Engineer: The target is the bacterial RNA-binding protein KhpA: MAEKTPAYQAFLEYVIKSLVDHPDDVRIERKIDEMGVLLSVRINQEDMGQVIGKGGATIKAIRNLVKIIGMKNRARVNLKLEEPVKKEGSGVEDLKI

The starting binder is: EDVEEKLERLLSKVDGNLSKKVKDILKSPKKKKRFLKIFKPFFEYDDDFEDLDEDEAEEIVESFIDIVENAQ

Backbone model:
Amino acid sequence: MAEKTPAYQAFLEYVIKSLVDHPDDVRIERKIDEMGVLLSVRINQEDMGQVIGKGGATIKAIRNLVKIIGMKNRARVNLKLEEPVKKEGSGVEDLKI
Amino acid sequence: EDVEEKLERLLSKVDGNLSKKVKDILKSPKKKKRFLKIFKPFFEYDDDFEDLDEDEAEEIVESFIDIVENAQ
């Protein structure tokens, strides 16, 4: 694509991939609406603990840094860590069949 | 160089205990590499460190410490 990734998304992708054991499973989706920017992060199920950290300290720290970059780029950026969809065997996503 | 200058400016805005924690991280080659790996790109995306108030600077420093200390 010719469209450039926003700084806050590029930073988030960089940090998440540096923390996980399965960087190829990292997916970040960006949605923009009237409330701001939502970055939805999907990672390998085995990496959830590393990204969240004890008491949520790691994901909170990542959220804080992303928020700061967002504010400097005039965006309200919210971060959501999603459940990994490719581990579902019930068949509503990719390998449902 | 300029990354270290920016780090020193950031650390001058925070409590001495936080500054000491960062300096201890920088003494470990493994933790130093991870810290700078995150700090350098953050600095490139947010270069207005002189406008940070004390609370913002401490949130940033605490966030870097938490990420480095909780990473492998």

Analyst: All structures and binding outcomes here are computer predictions, not measurements.

Engineer: The first mutant changes the binder's I to L at position 38, P to A at 41, Y to A at 45 and D to V at 46. On the target, I38 contacts F11 and V15, P41 meets Y14, Y45 covers A7, F11 and I69, and D46 meets K72. What happens?

Analyst: By the model, it is more likely to bind and becomes the running best. Binder V46 adds target I69, and A41 adds F11, while L38 loses V15 and A45 loses F11. Binder E56 gains a salt bridge to target K72. Small, nonpolar side chains may suit this hydrophobic surface, though no substitution is isolated.

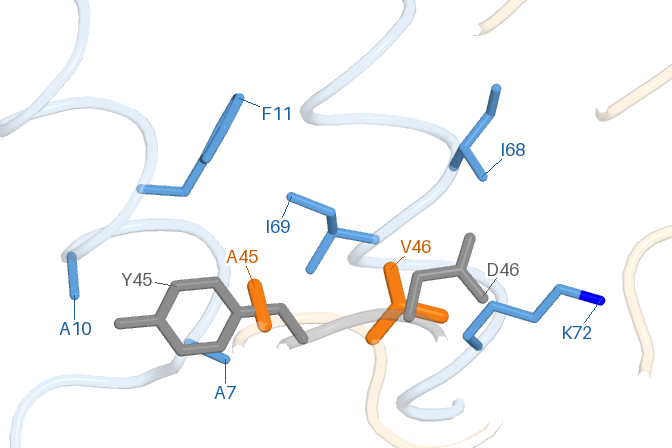
Y to A at 45 and D to V at 46 near target A7, F11, I69 and K72, with old side chains gray, new ones orange and target residues blue. In every panel, a dashed line is a polar contact in that particular model; the text goes by what most predictions agree on, which may be fewer bonds.

Engineer: What about S to M at 63 and I to M at 67? Both touch target A61; S63 also contacts L65 and hydrogen-bonds to N64, while I67 meets I62.

Analyst: Binding becomes far less likely in the model. Both methionines contact target L65, but the hydrogen bond disappears and binder L38 leaves target F11. The longer chains may push the helices apart.

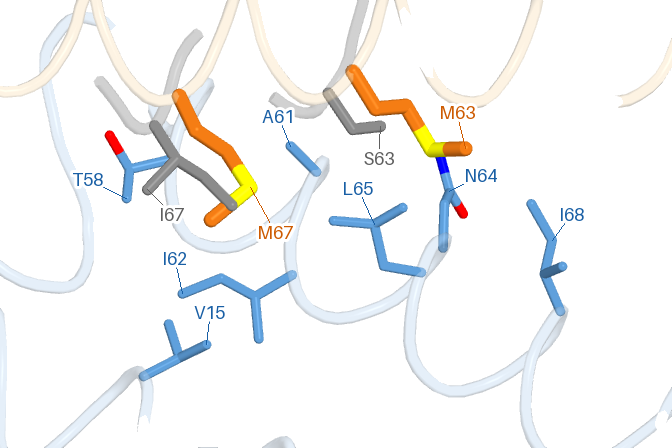
S to M at 63 and I to M at 67 beside target A61, I62, N64 and L65.

Engineer: And D to N at 51, which grazes target K72, with A to T at 71, which grazes target L19 and Q50?

Analyst: The prediction hardly moves. N51 makes a backbone hydrogen bond with target K72, and T71 rests on target L19. These loop contacts seem peripheral.

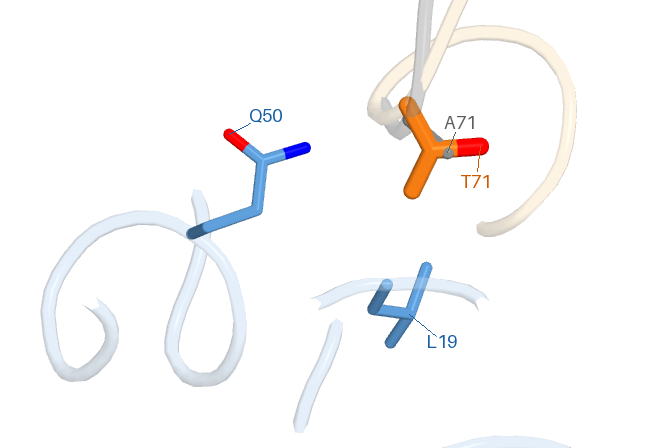
A to T at 71 near target L19 and Q50.

Engineer: Take L to A at 52, which brushes target K72, and I to L at 67, against target A61 and I62.

Analyst: Binding is about as likely, by the model. A52 makes no stable contact, and L67 trades target A61 for V15. Leucine probably preserves the hydrophobic bulk there.

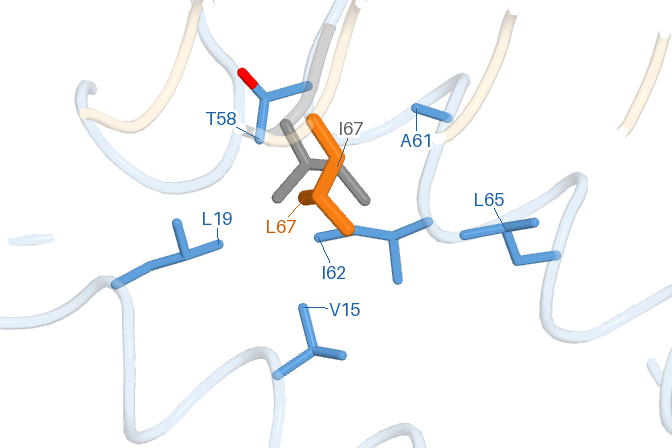
I to L at 67 among target V15, A61 and I62.

Engineer: How about E to V at 56, salt-bridged to target K72, and E to M at 59, just reaching target N64 and I68?

Analyst: The model sees little difference. Both new residues lie against target I68, and M59 also meets N64. Nonpolar contact may offset the lost bridge, or the bridge may matter little.

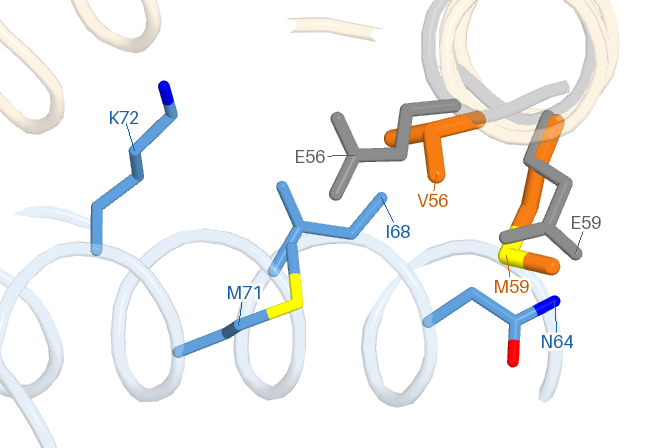
E to V at 56 and E to M at 59 near target N64, I68 and K72.

Engineer: Consider A to Q at 45, on target A7 and I69, and D to S at 66, skimming target A57, T58 and A61.

Analyst: The predicted chance of binding holds steady. Both keep their neighbors, suggesting room for polar side chains here.

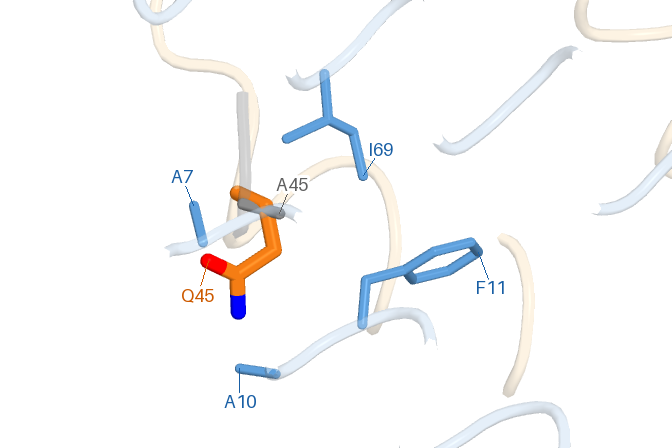
A to Q at 45 beside target A7 and I69.

Engineer: What of A to V at 45, on target A7 and I69, and I to V at 60, on target L65 and I68?

Analyst: It is roughly level with the running best in the model. Both valines retain those contacts, so modest nonpolar size changes appear tolerable.

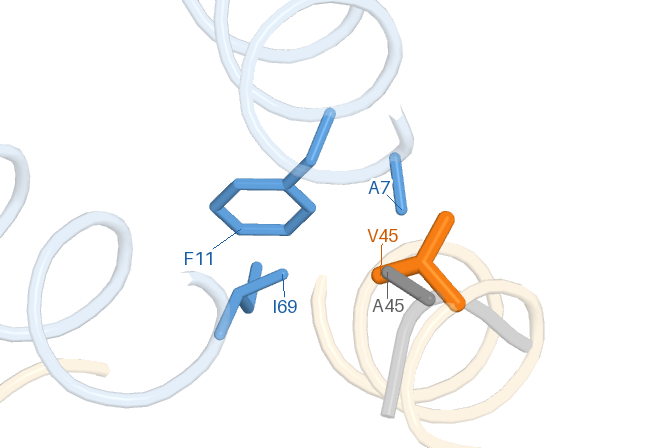
A to V at 45 near target A7, F11 and I69.

Engineer: Now E to S at 1, which has no stable target contact, and D to T at 66, which skims target A57, T58 and A61.

Analyst: This mutant is more likely to bind, by the model, and becomes the running best. T66 settles against target A57 and A61, while S1 stays clear. Threonine's methyl group plausibly suits those alanines, though its effect isn't isolated.

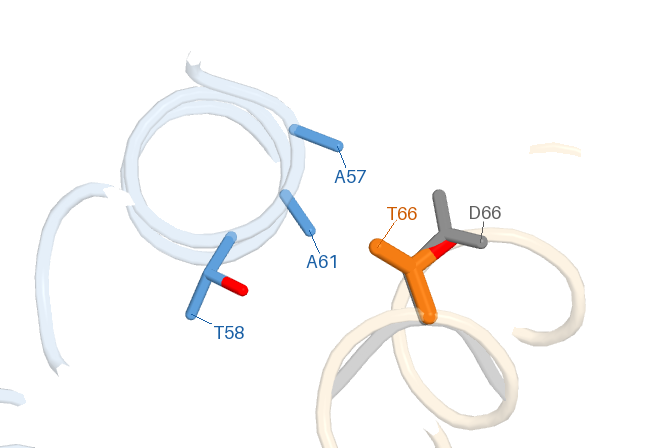
D to T at 66 facing target A57, T58 and A61.

Engineer: Suppose F to V at 42, A to V at 45, E to A at 56 and N to Q at 70. On the target, F42 contacts F11, L65 and I69, A45 meets A7 and I69, E56 now only grazes I68 and M71, and N70 hydrogen-bonds to T58.

Analyst: The model makes binding much less likely. V42 only brushes target I69, V45 loses A7, A56 loses contact, and Q70 touches T58 without the hydrogen bond. Removing the ring probably leaves a hydrophobic gap, though the other substitutions may contribute.

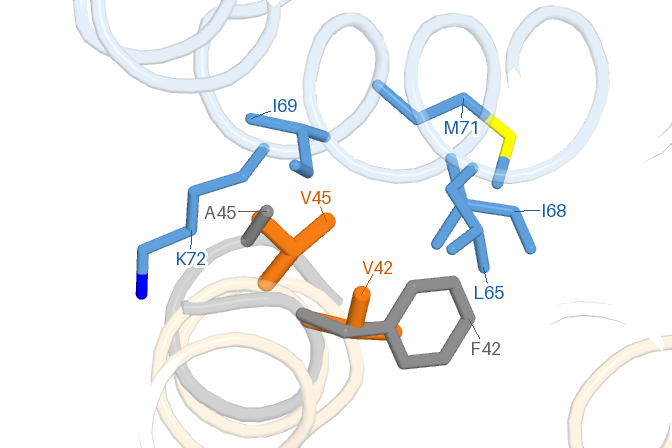
F to V at 42 and A to V at 45 near target L65 and I69, with the old binder laid onto the new pose.

Engineer: And D to A at 48, grazing target K72, with E to K at 59, hydrogen-bonded to target N64?

Analyst: Predicted binding is essentially unchanged. A48 loses contact and K59 just reaches target I68, so neither acid seems essential.

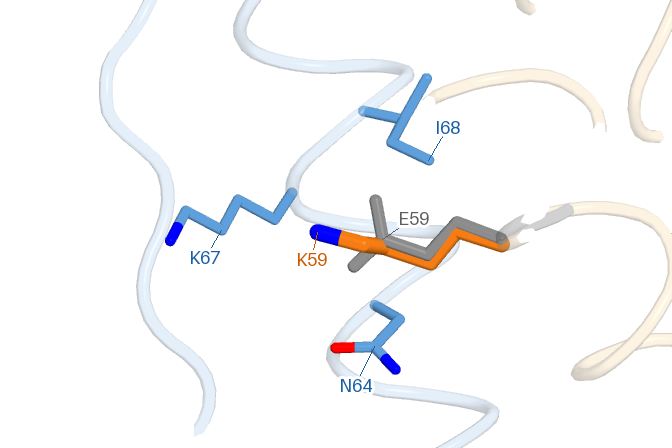
E to K at 59 near target N64, K67 and I68.

Engineer: Next are F to R at 42, D to E at 51, L to Y at 52 and T to V at 66. On the target, F42 contacts F11, L65 and I69, D51 and L52 brush K72, L52 also brushes I68, and T66 meets A57 and A61.

Analyst: Its modelled chance of binding falls sharply. R42 keeps only target I69, E51 and Y52 graze K72, and V66 retains both alanines. Binder L38 also loses target F11. A charge in that hydrophobic patch is the likeliest cause.

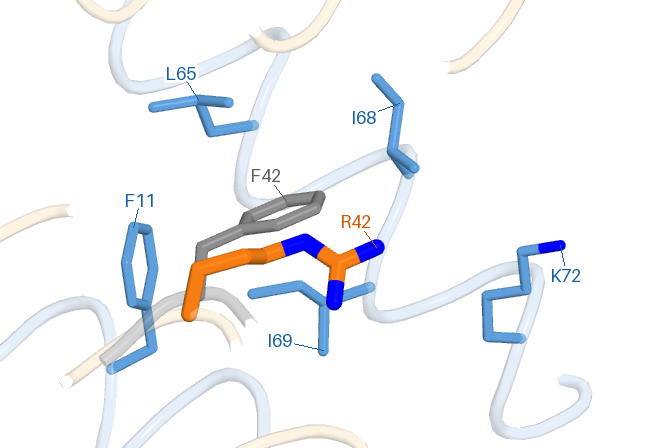
F to R at 42 among target F11, L65 and I69.

Engineer: What about L to M at 38, A to S at 41, E to G at 56 and I to E at 67? On the target, L38 and A41 meet F11, A41 also meets Y14, E56 skims I68 and M71, and I67 contacts A61 and I62.

Analyst: That is far less likely to bind, by the model. M38 adds target V15 and S41 keeps its contacts, but G56 has none and E67 only grazes its mostly nonpolar neighbors. Burying an acid is probably costly, and glycine may weaken the helix.

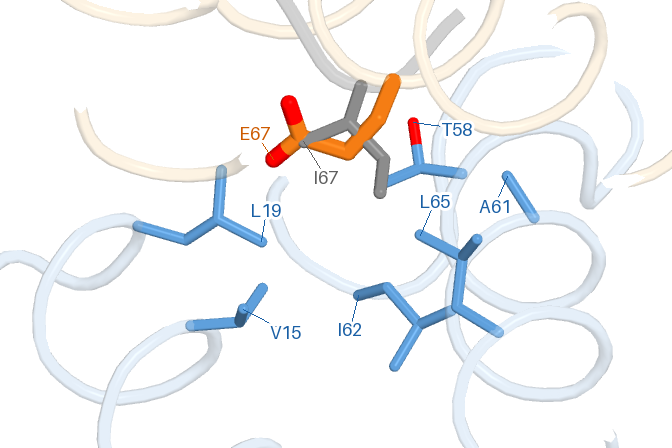
I to E at 67 among target V15, L19, A61 and I62.

Engineer: Take F to Y at 42, E to F at 56, E to T at 59 and S to M at 63. On the target, F42 contacts F11, L65 and I69, E56 skims I68 and M71, E59 hydrogen-bonds to N64, and S63 meets A61 and L65.

Analyst: Here the model finds binding much less likely. Y42 and F56 gain contact with target I68, M63 adds N64, and T59 loses contact. Binder I60 comes away from target L65 and I68. Crowding by methionine would fit both mutants carrying M63, but tyrosine's hydroxyl could also hurt.

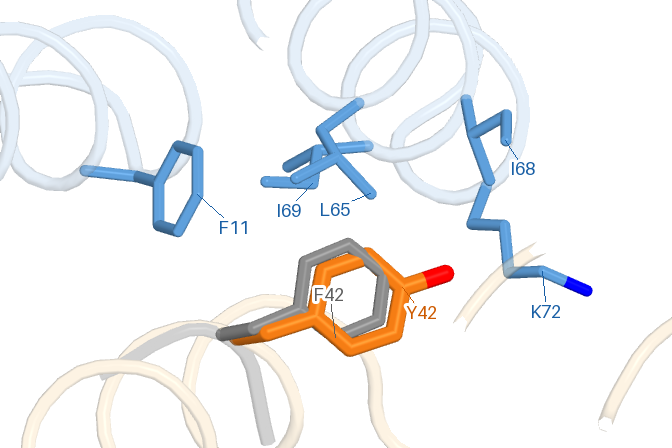
F to Y at 42 beside target F11, L65, I68 and I69.

Engineer: And V to I at 46, on target I69 and K72, with E to K at 56, skimming target I68 and M71?

Analyst: Binding is about equally likely in the model. I46 keeps its contacts, and K56 lies along target I68 and M71. Position 56 seems to accept either charge.

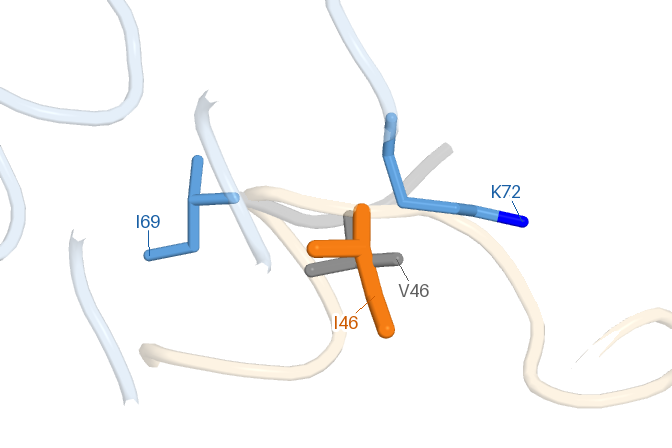
V to I at 46 beside target I69 and K72.

Engineer: How about I to Y at 60, on target L65 and I68, and T to Y at 66, on target A57 and A61?

Analyst: The predicted likelihood of binding drops steeply. Y60 loses target L65 and Y66 loses A57. One or both rings may be too bulky for these closely fitted helices.

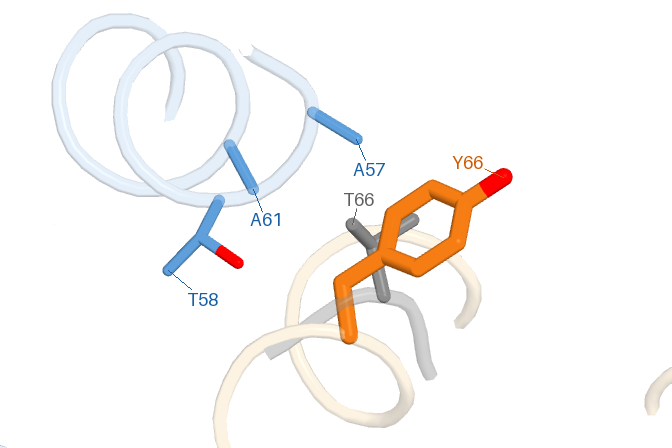
T to Y at 66 near target A57, T58 and A61.

Engineer: What of F to I at 64, against target L65, and Q to N at 72, brushing target Q50?

Analyst: By the model, this mutant is more likely to bind and becomes the running best. Both residues keep the same partners, so the contacts don't explain the gain.

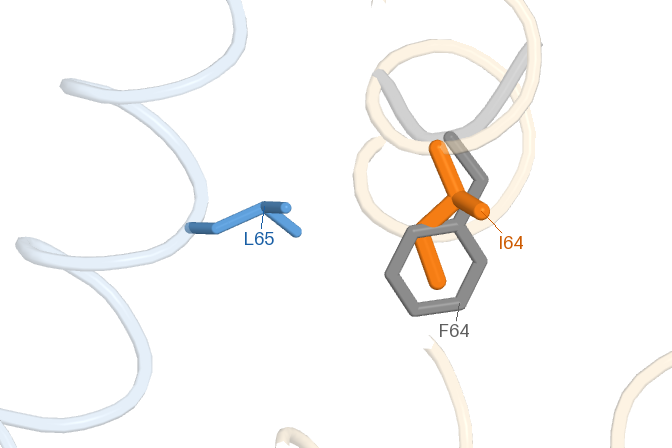
F to I at 64 beside target L65.

Engineer: Which design is best overall?

Analyst: That last mutant, which the model finds far more likely to bind than the start, with a confidently predicted interface. It carries S1, L38, A41, A45, V46, I64, T66 and N72: SDVEEKLERLLSKVDGNLSKKVKDILKSPKKKKRFLKLFKAFFEAVDDFEDLDEDEAEEIVESIITIVENAN

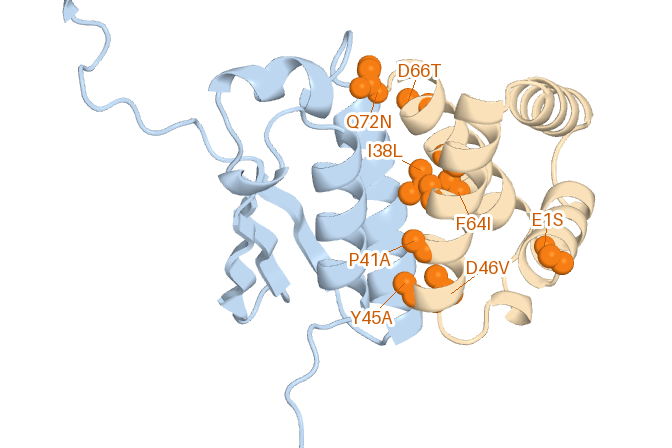
The final complex, target pale blue and binder pale orange, with side chains that differ from the start as orange spheres.

Engineer: What does this target want from a binder?

Analyst: The predictions favor nonpolar coverage of target F11, A61, I62, L65, I68 and I69. On the binder, that means phenylalanine at 42, aliphatic residues at 38, 46, 60, 64 and 67, and compact ones at 41, 63 and 66. Positions 45, 56 and 59 are more forgiving, and individual salt bridges appear optional. The predictions argue against replacing F42, putting an acid at 67, or adding bulk at 60, 63 and 66, though each of these was tried only alongside other substitutions.